Designing an antibody against ribosomal silencing factor RsfS

Look first at a phenylalanine on a loop of our target, RsfS from Thermoleophilaceae. Its ring lies where both chains of our antibody Fv can reach it.

Here is the target: MTPRELPKATGAPARPEAPAGDAASPTSRGEQLAERIARIALEKKAEDVLILDLRSLVGFTDFFVLASGRSDRQARAVAEAVREQLKAAGVVPARVEGERDARWILLDYLDCVVHVFTPEAREYYRLEHLWAEAPVRRFD

And here is our starting binder: VH: QVQLVQSGAEVKKPGASVKVSCKASGYNFTKYPISWVRQAPGQGLEWMGVIRYTDKTYYAQKLQGRVTMTTDTSTSTAYMELRSLRSDDTAVYYCARQILGDLDVWGQGTTVTVSS VL: DIQMTQSPSSLSASVGDRVTITCRASEDFIIMLSWYQQKPGKAPKLLIYAADKLQTGVPSRFSGSGSGTDFTLTISSLQPEDFATYYCQQFSRGITFGQGTKLEIK

Structure prediction before any mutation:
Amino acid sequence: MTPRELPKATGAPARPEAPAGDAASPTSRGEQLAERIARIALEKKAEDVLILDLRSLVGFTDFFVLASGRSDRQARAVAEAVREQLKAAGVVPARVEGERDARWILLDYLDCVVHVFTPEAREYYRLEHLWAEAPVRRFD
Amino acid sequence: QVQLVQSGAEVKKPGASVKVSCKASGYNFTKYPISWVRQAPGQGLEWMGVIRYTDKTYYAQKLQGRVTMTTDTSTSTAYMELRSLRSDDTAVYYCARQILGDLDVWGQGTTVTVSS
Amino acid sequence: DIQMTQSPSSLSASVGDRVTITCRASEDFIIMLSWYQQKPGKAPKLLIYAADKLQTGVPSRFSGSGSGTDFTLTISSLQPEDFATYYCQQFSRGITFGQGTKLEIK
């Protein structure tokens, strides 16, 4: 797979993540939101929870949060928990897709986009493959 | 209710710059990115780039180095500046509100004519 | 870079006809596909998002389908106001439009 080249802007933030500085580095609003979402997903027993850092690759968001439920019912429960807990903190998504079938649920929070899959959908769509050059943070 | 209103038509000479404005109303301006799309006479749509907040931009590779997108959040206005104009930059320039990848609300368009 | 190829480039049809326009991606498409309608002198208008979902206010005679690399816009019974140019649009890393399909009155 050849990585896709993306246009870069004058003045756009292009700061790479330093591996040794993760615990000591300032956390952006989008990074804080993505981390909060990943932990909610883990509390609901989601699997393969990842954060993809897209800040140097795209302009429409900063992070993807990927998570898998073992079934469409669990995927829906994970997405609902994210929405409910963030709503209690005053954060609502700009767009929600896929909740009815729950094979691939998308929650667009602007600074991050949440993707909750069933295992079959996760394997079929392979979003982390499309973004293979993105720094990845795994949550277990 | 959601509306994007663009600045008026421009006539420019090759080598000049143009700056088009796009004033948003009816929604929280900083919540959604703004994309810019142009259309040369008789041609299709060409995506130019996107700006989110005041400082997060991504430009189409063809325009890299010639385009700058900015915003002024106090006036809910987005700007697109294209420098070193050529005759093939003659087009209608649109701003559009972006939700994920969809452009759901468009400005009326700004005609920019580049002629010697 | 994902290229979108529309077929046909132009199409003549009569009021009441069923019209089908196709859009093919150069690579497997994994995020979003949208369709737009544009009338002369006007800005484009979003019709279909997420391949098959109708935007608010769009008549139900419009429908979208497809997945992977092949997508279709269908107008089930063509109306006079539907004569326009139609564009597909992919969304992955950035945005790419198809070259357009001009739908003309026969």
């Amino acid at each position: 797979m050849t990585p896709r080249e993306l246009p870069k802007a004058t003045g756009a933030p292009a700061r790479p993540e330093a591996p040794a500085g993760d615990a000591a580095s300032p956390t952006s609003r989008g990074e804080q939101l993505a981390e909060r979402i990943a932990r909610i997903a883990l509390e609901k027993k989601a699997e393969d929870v990842l954060i993809l850092d897209l800040r140097s690759l795209v302009g429409f968001t900063d992070f993807f949060v990927l998570a898998s439920g073992r079934s469409d019912r669990q995927a829906r429960a994970v997405a609902e928990a994210v929405r409910e807990q963030l709503k209690a903190a005053g954060v609502v998504p700009a767009r929600v897709e896929g909740e009815r079938d729950a094979r691939w649920i998308l929650l667009d929070y602007l600074d991050c986009v949440v993707h909750v899959f069933t295992p079959e959908a996760r394997e079929y769509y392979r979003l982390e493959h499309l973004w293979a050059e993105a720094p990845v943070r795994r949550f277990d | 209710q959601v509306q994007l209103v663009q600045s008026g038509a421009e006539v420019k000479k090759p080598g000049a710059s143009v700056k088009v404005s796009c004033k948003a109303s009816g929604y929280n301006f900083t919540k959604y990115p703004i994309s810019w799309v142009r259309q040369a006479p008789g041609q299709g749509l060409e995506w130019m780039g996107v700006i989110r907040y005041t400082d997060k931009t991504y430009y189409a590779q063809k325009l890299q180095g010639r385009v700058t997108m900015t915003t002024d959040t106090s006036t809910s206005t987005a700007y697109m500046e294209l420098r070193s104009l050529r005759s093939d930059d003659t087009a209608v320039y649109y701003c559009a509100r972006q939700i994920l990848g969809d452009l759901d609300v468009w400005g009326q368009g700004t005609t920019v004519t580049v002629s010697s | 870079d994902i290229q979108m190829t529309q077929s046909p480039s132009s199409l003549s049809a009569s009021v009441g006809d069923r019209v089908t326009i196709t859009c093919r991606a150069s690579e497997d498409f994994i995020i979003m596909l949208s369709w737009y309608q544009q009338k002369p002198g006007k800005a484009p208008k979003l019709l279909i998002y997420a391949a098959d979902k109708l935007q608010t206010g769009v008549p139900s005679r419009f429908s979208g389908s497809g997945s992977g690399t092949d997508f279709t816009l269908t107008i089930s019974s063509l109306q006079p106001e539907d004569f326009a140019t139609y564009y597909c649009q992919q969304f992955s890393r950035g945005i790419t439009f198809g070259q357009g399909t001009k739908l003309e009155i026969k």

HC and LC mark the binder's heavy and light chains, each numbered sequentially, and residues without a prefix belong to the target. Every structure and verdict here comes from computation, with no affinity measured. We compare each mutant with the current lead, initially the starting binder.

1. We begin with HC I99P in CDR-H3, where the isoleucine rests against R95 and hydrogen-bonds to it through the backbone. The mutant is predicted to lose much of its affinity. No reliable pose emerges; perhaps this loop cannot accommodate proline's rigid backbone in these surroundings.

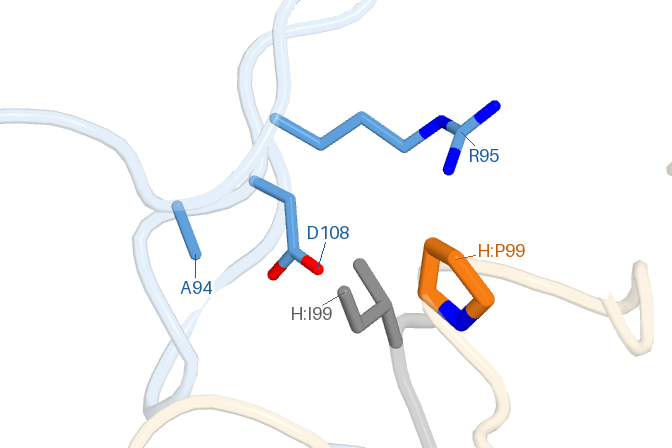
HC I99P near A94, R95 and D108, with the old side chain gray, the new one orange and the target blue. Throughout, dashed lines are the polar contacts of just the one model drawn; the text follows the consensus of the predictions, so the two can differ.

2. Next we pair HC R52F with HC Y59P. The arginine, in CDR-H2, hydrogen-bonds to the backbone of G59, F60 and T61 and forms a salt bridge with D62; the tyrosine has no stable contact. Applied together, the edits are predicted to be highly detrimental. The pose is uncertain, and either lost polar bonds or a proline-strained backbone could be responsible.

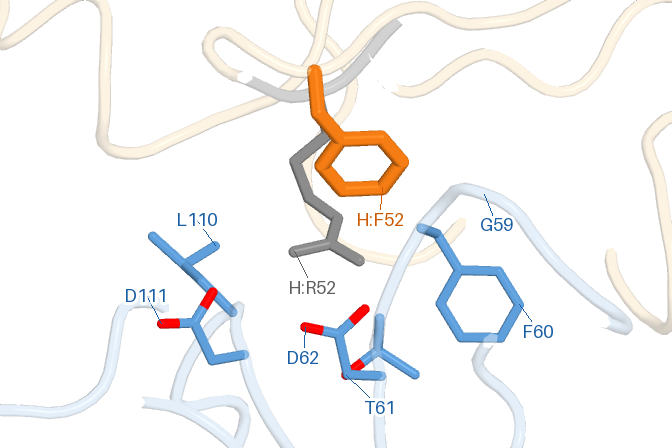
HC R52F overlaid on the earlier pose, beside G59, F60, T61 and D62.

3. Now take HC L100R, LC I30V and LC R93N. HC L100 lies against F60 and L106, and LC I30 grazes W104. LC R93 touches W131, bonds to the L130 backbone and pairs with E133. Once these edits are made, the modelled interaction is severely undermined. With no trustworthy pose, we can only suspect the charge placed on a greasy patch, or the missing salt bridge.

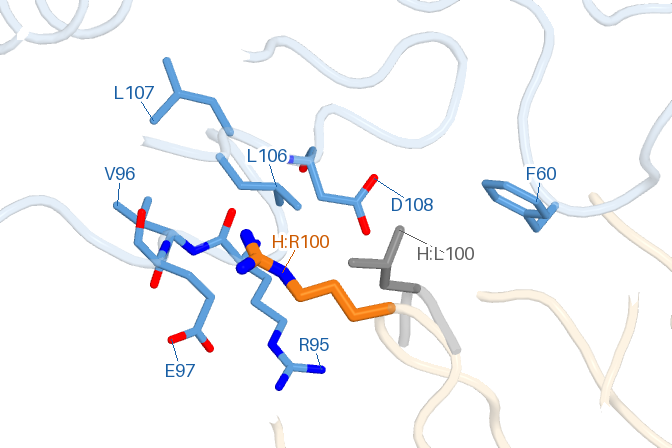
HC L100R overlaid on the earlier pose, near F60, R95, L106 and D108.

4. This mutant combines HC K56R, at a salt bridge to D62, with HC I99V, against R95. Under these edits, computed affinity hardly moves, so the lead stays. The pose shifts, and the arginine keeps the bridge while adding a hydrogen bond to T27. Valine still touches R95 without the backbone bond, suggesting that bond is dispensable.

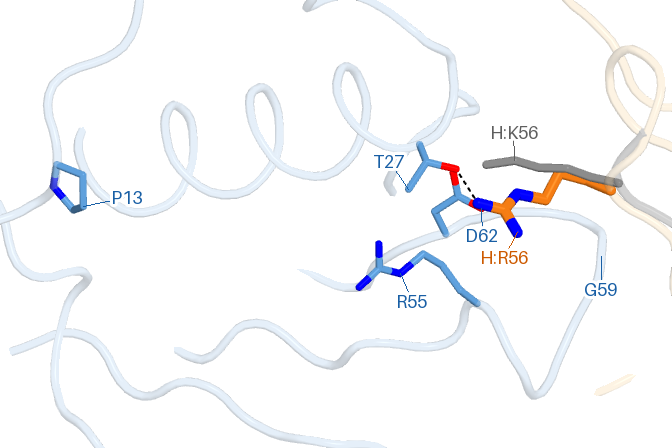
HC K56R with T27, R55 and D62.

5. Here is HC R52F alone, replacing the arginine that grips the loop from G59 to D62. Where this edit is made, predicted affinity plunges, and no dependable pose appears. So this edit suffices to do the damage, probably because a phenyl ring offers neither hydrogen-bond donors nor charge.

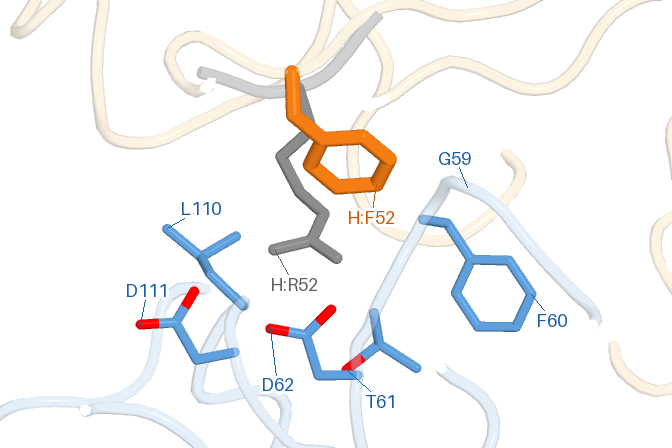
HC R52F superimposed on the earlier pose, facing G59 through D62.

6. We also take HC K56R alone, changing the lysine paired with D62. The mutant is expected to keep about the lead's affinity, and is not adopted. The bridge survives, and arginine bonds to the R55 backbone, but in the shifted pose HC R52 loses its bond to T61. Either positive side chain seems adequate.

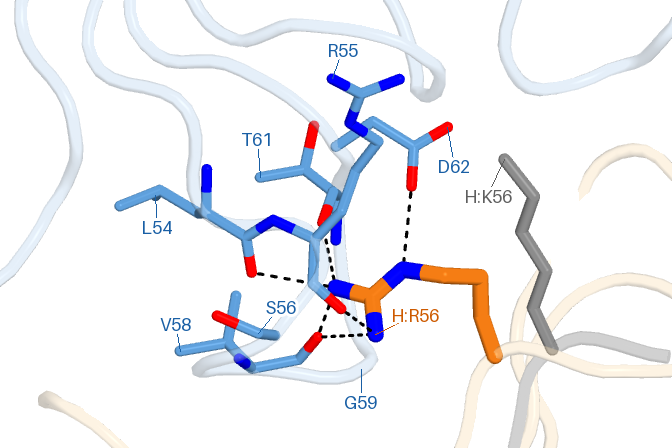
HC K56R with R55, T61 and D62.

7. HC K31D reverses a charge in CDR-H1, where the lysine leans on L110. Applied to this binder, the edit is predicted to be beneficial, giving us a new lead. Aspartate still touches L110, while the pose shifts and LC F29 meets L130. The local contacts offer no clear explanation.

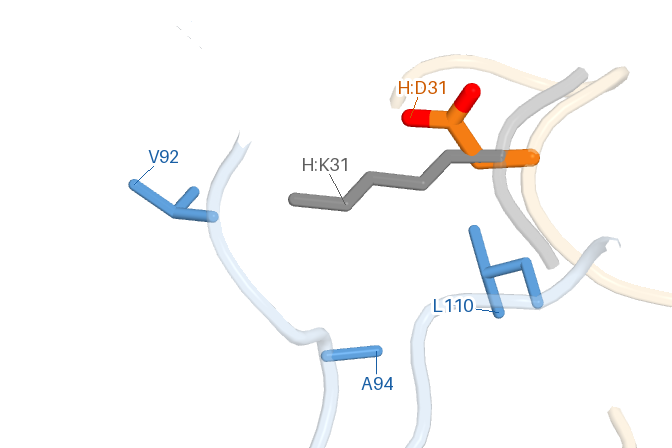
HC K31D near V92, A94 and L110.

8. On this lead we try HC I99P, where isoleucine now simply rests on R95. Once proline is in, the modelled interaction is greatly weakened, and the pose cannot be trusted. There was no backbone hydrogen bond to lose, so loop shape seems the likelier problem.

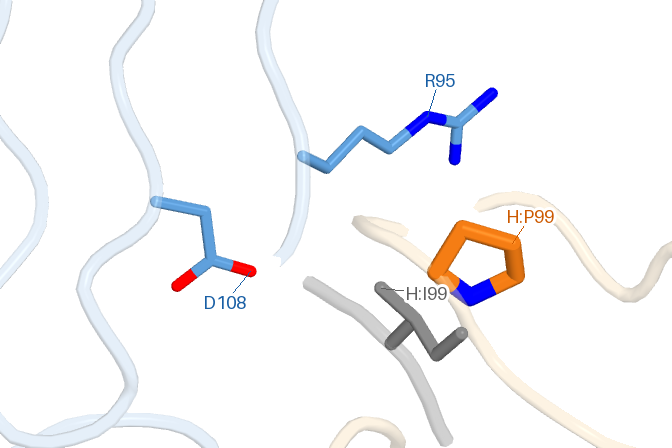
HC I99P beside R95 and D108.

9. Now come HC G101I in CDR-H3, with LC I30N and LC M32F in CDR-L1. The first two positions have no lasting contact, and the methionine only brushes L106. Under these edits, predicted affinity moves upward, and all three join the lead. HC I101 covers F60, LC N30 meets Y125, and LC F32 settles against W104, L127 and L130. As the pose shifts, LC F91 and LC S92 also reach W131. Fuller burial of hydrophobic surface probably helps, though we cannot credit any single edit.

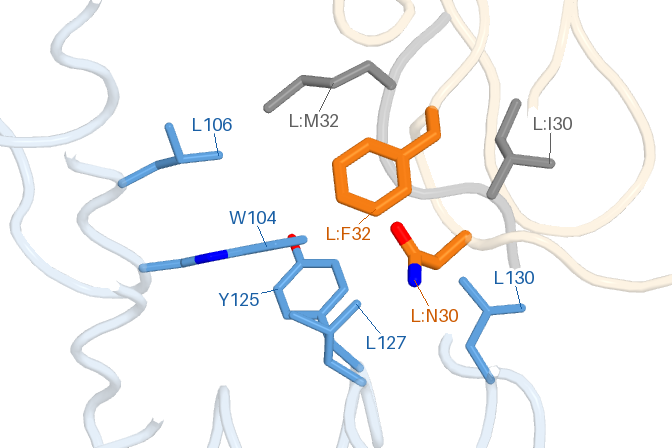
LC M32F and LC I30N among W104, Y125, L127 and L130.

10. We put HC I99P into this background, with isoleucine still against R95. Where the edit is made, computed affinity climbs, and this becomes the current lead. Proline keeps the R95 contact, HC Y32 joins it, and HC D31 touches A94 and bonds through its backbone to R95. Why the reversal? Perhaps the preceding edits, including nearby HC G101I, favor a loop shape that proline can stabilize.

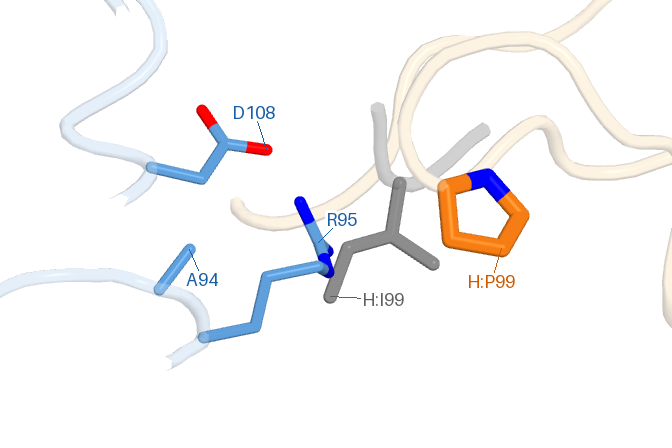
HC I99P with A94, R95 and D108.

11. LC S92A removes a hydroxyl in CDR-L3, from a serine whose backbone bonds to W131. The mutant is predicted to lose affinity, and we set it aside. Alanine keeps that bond, so the contacts leave the loss unexplained.

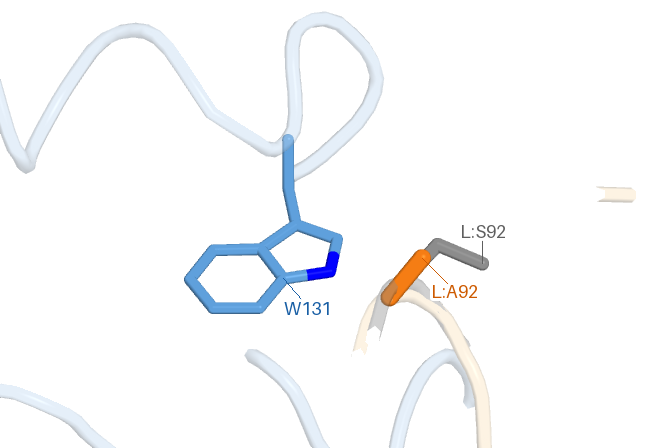
LC S92A beside W131.

12. LC F32L changes the ring lying on L127 and L130. Applied to the current lead, it is predicted to be detrimental. Leucine touches both, and W104 too, but the pose shifts: HC D31 loses its bond to R95 and HC Y53 leaves L110, while other contacts form. A broad ring may seat the binder better than a smaller, branched side chain.

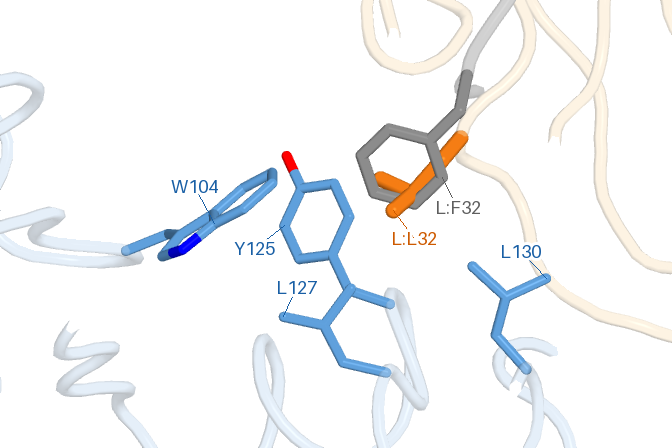
LC F32L among W104, Y125, L127 and L130.

13. Consider HC R52K with LC F91Y. The arginine now bonds to the G59 backbone, lies along F60 and T61, and bridges D62 and D111; the phenylalanine touches V58, F60 and W131. Once both edits are made, the predicted interaction is badly undermined. Tyrosine keeps its partners and lysine keeps both bridges, but the backbone bond and loop packing vanish, as does the HC Y53 bond to D111. Charge alone appears insufficient, though the added hydroxyl may share the blame.

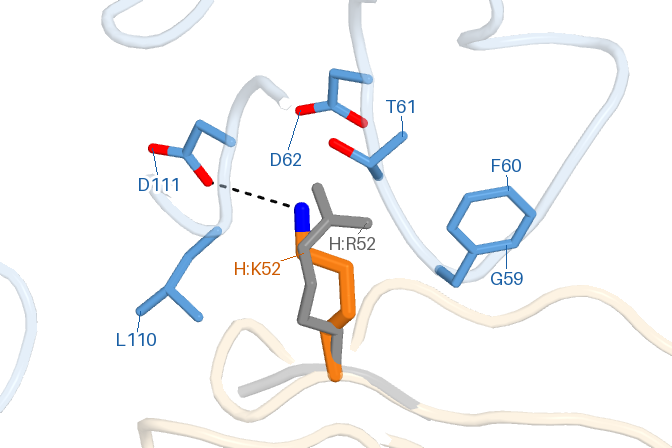
HC R52K near G59, F60, D62 and D111, with the old binder overlaid on the new pose.

14. Next are HC Y58H, LC F29L and LC N30L. The tyrosine covers L57 through G59 and bonds to the L57 backbone. LC F29 touches L130, and LC N30 bonds to the backbone of Y124 and Y125. Under these edits, modelled affinity moves downward. Histidine lets go of L57, LC L29 only skims L130, and LC L30 moves to R126, H129 and L130. Losing the asparagine's hydrogen bonds is one plausible cause among several.

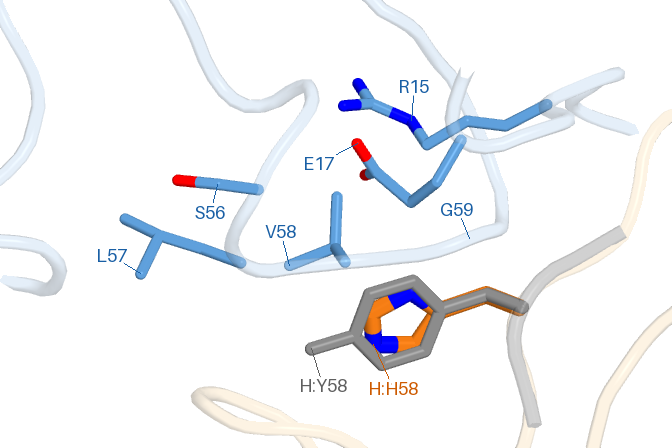
HC Y58H near L57, V58 and G59, with the old binder overlaid on the new pose.

15. We pair HC Y58K, at that same tyrosine on L57 through G59, with HC D102R, whose aspartate began paired with R95 but now has no persistent partner. Where these edits are made, predicted affinity climbs, and both are carried forward. Lysine keeps only V58 and G59, and HC L100 leaves F60, but HC R102 forms a salt bridge with E97. That bridge may outweigh the losses, although neither edit is tested alone.

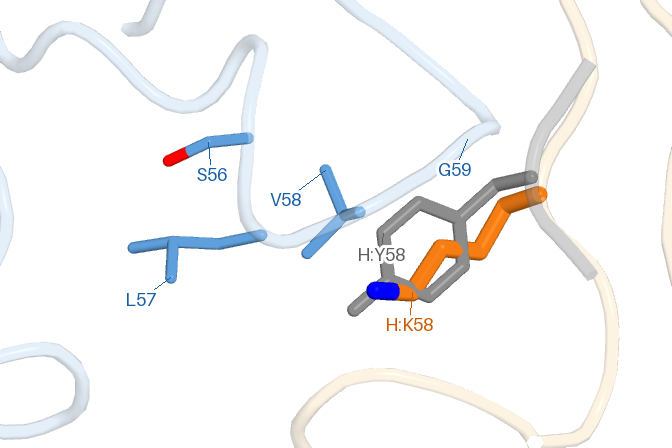
HC Y58K beside S56, L57, V58 and G59.

This mutant is our best design overall, with a confidently modelled interface and far better predicted binding than the start. It carries HC K31D, Y58K, I99P, G101I and D102R, plus LC I30N and M32F.

Here is its sequence: VH: QVQLVQSGAEVKKPGASVKVSCKASGYNFTDYPISWVRQAPGQGLEWMGVIRYTDKTKYAQKLQGRVTMTTDTSTSTAYMELRSLRSDDTAVYYCARQPLIRLDVWGQGTTVTVSS VL: DIQMTQSPSSLSASVGDRVTITCRASEDFNIFLSWYQQKPGKAPKLLIYAADKLQTGVPSRFSGSGSGTDFTLTISSLQPEDFATYYCQQFSRGITFGQGTKLEIK

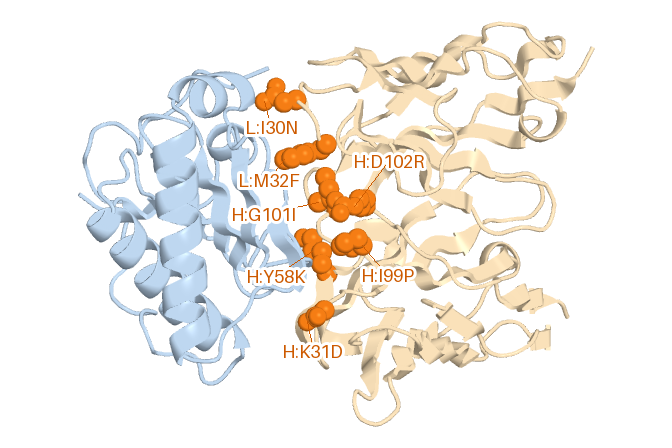
The final complex, with the target pale blue, the binder pale orange and the changed side chains as orange spheres.

So what does this target want? The predictions favor arginine at HC 52, where it can bond to the backbone around F60 and pair with D62 and D111, supported by a positive side chain at HC 56. They favor hydrophobic cover: HC I101 and LC F91 on F60, HC L100 on L106, and an aromatic LC 32 on L127 and L130. Around that core, the preferred design has HC D31 beside A94, LC N30 at the Y125 backbone, LC S92 at W131, and arginines at HC 102 and LC 93 facing E97 and E133, though several of these are tested only in combination.

The predictions argue against replacing HC R52, shrinking LC F32 or removing the LC S92 hydroxyl, and less certainly against a charge at HC 100. They favor proline at HC 99, against R95, only once the surrounding loops have changed.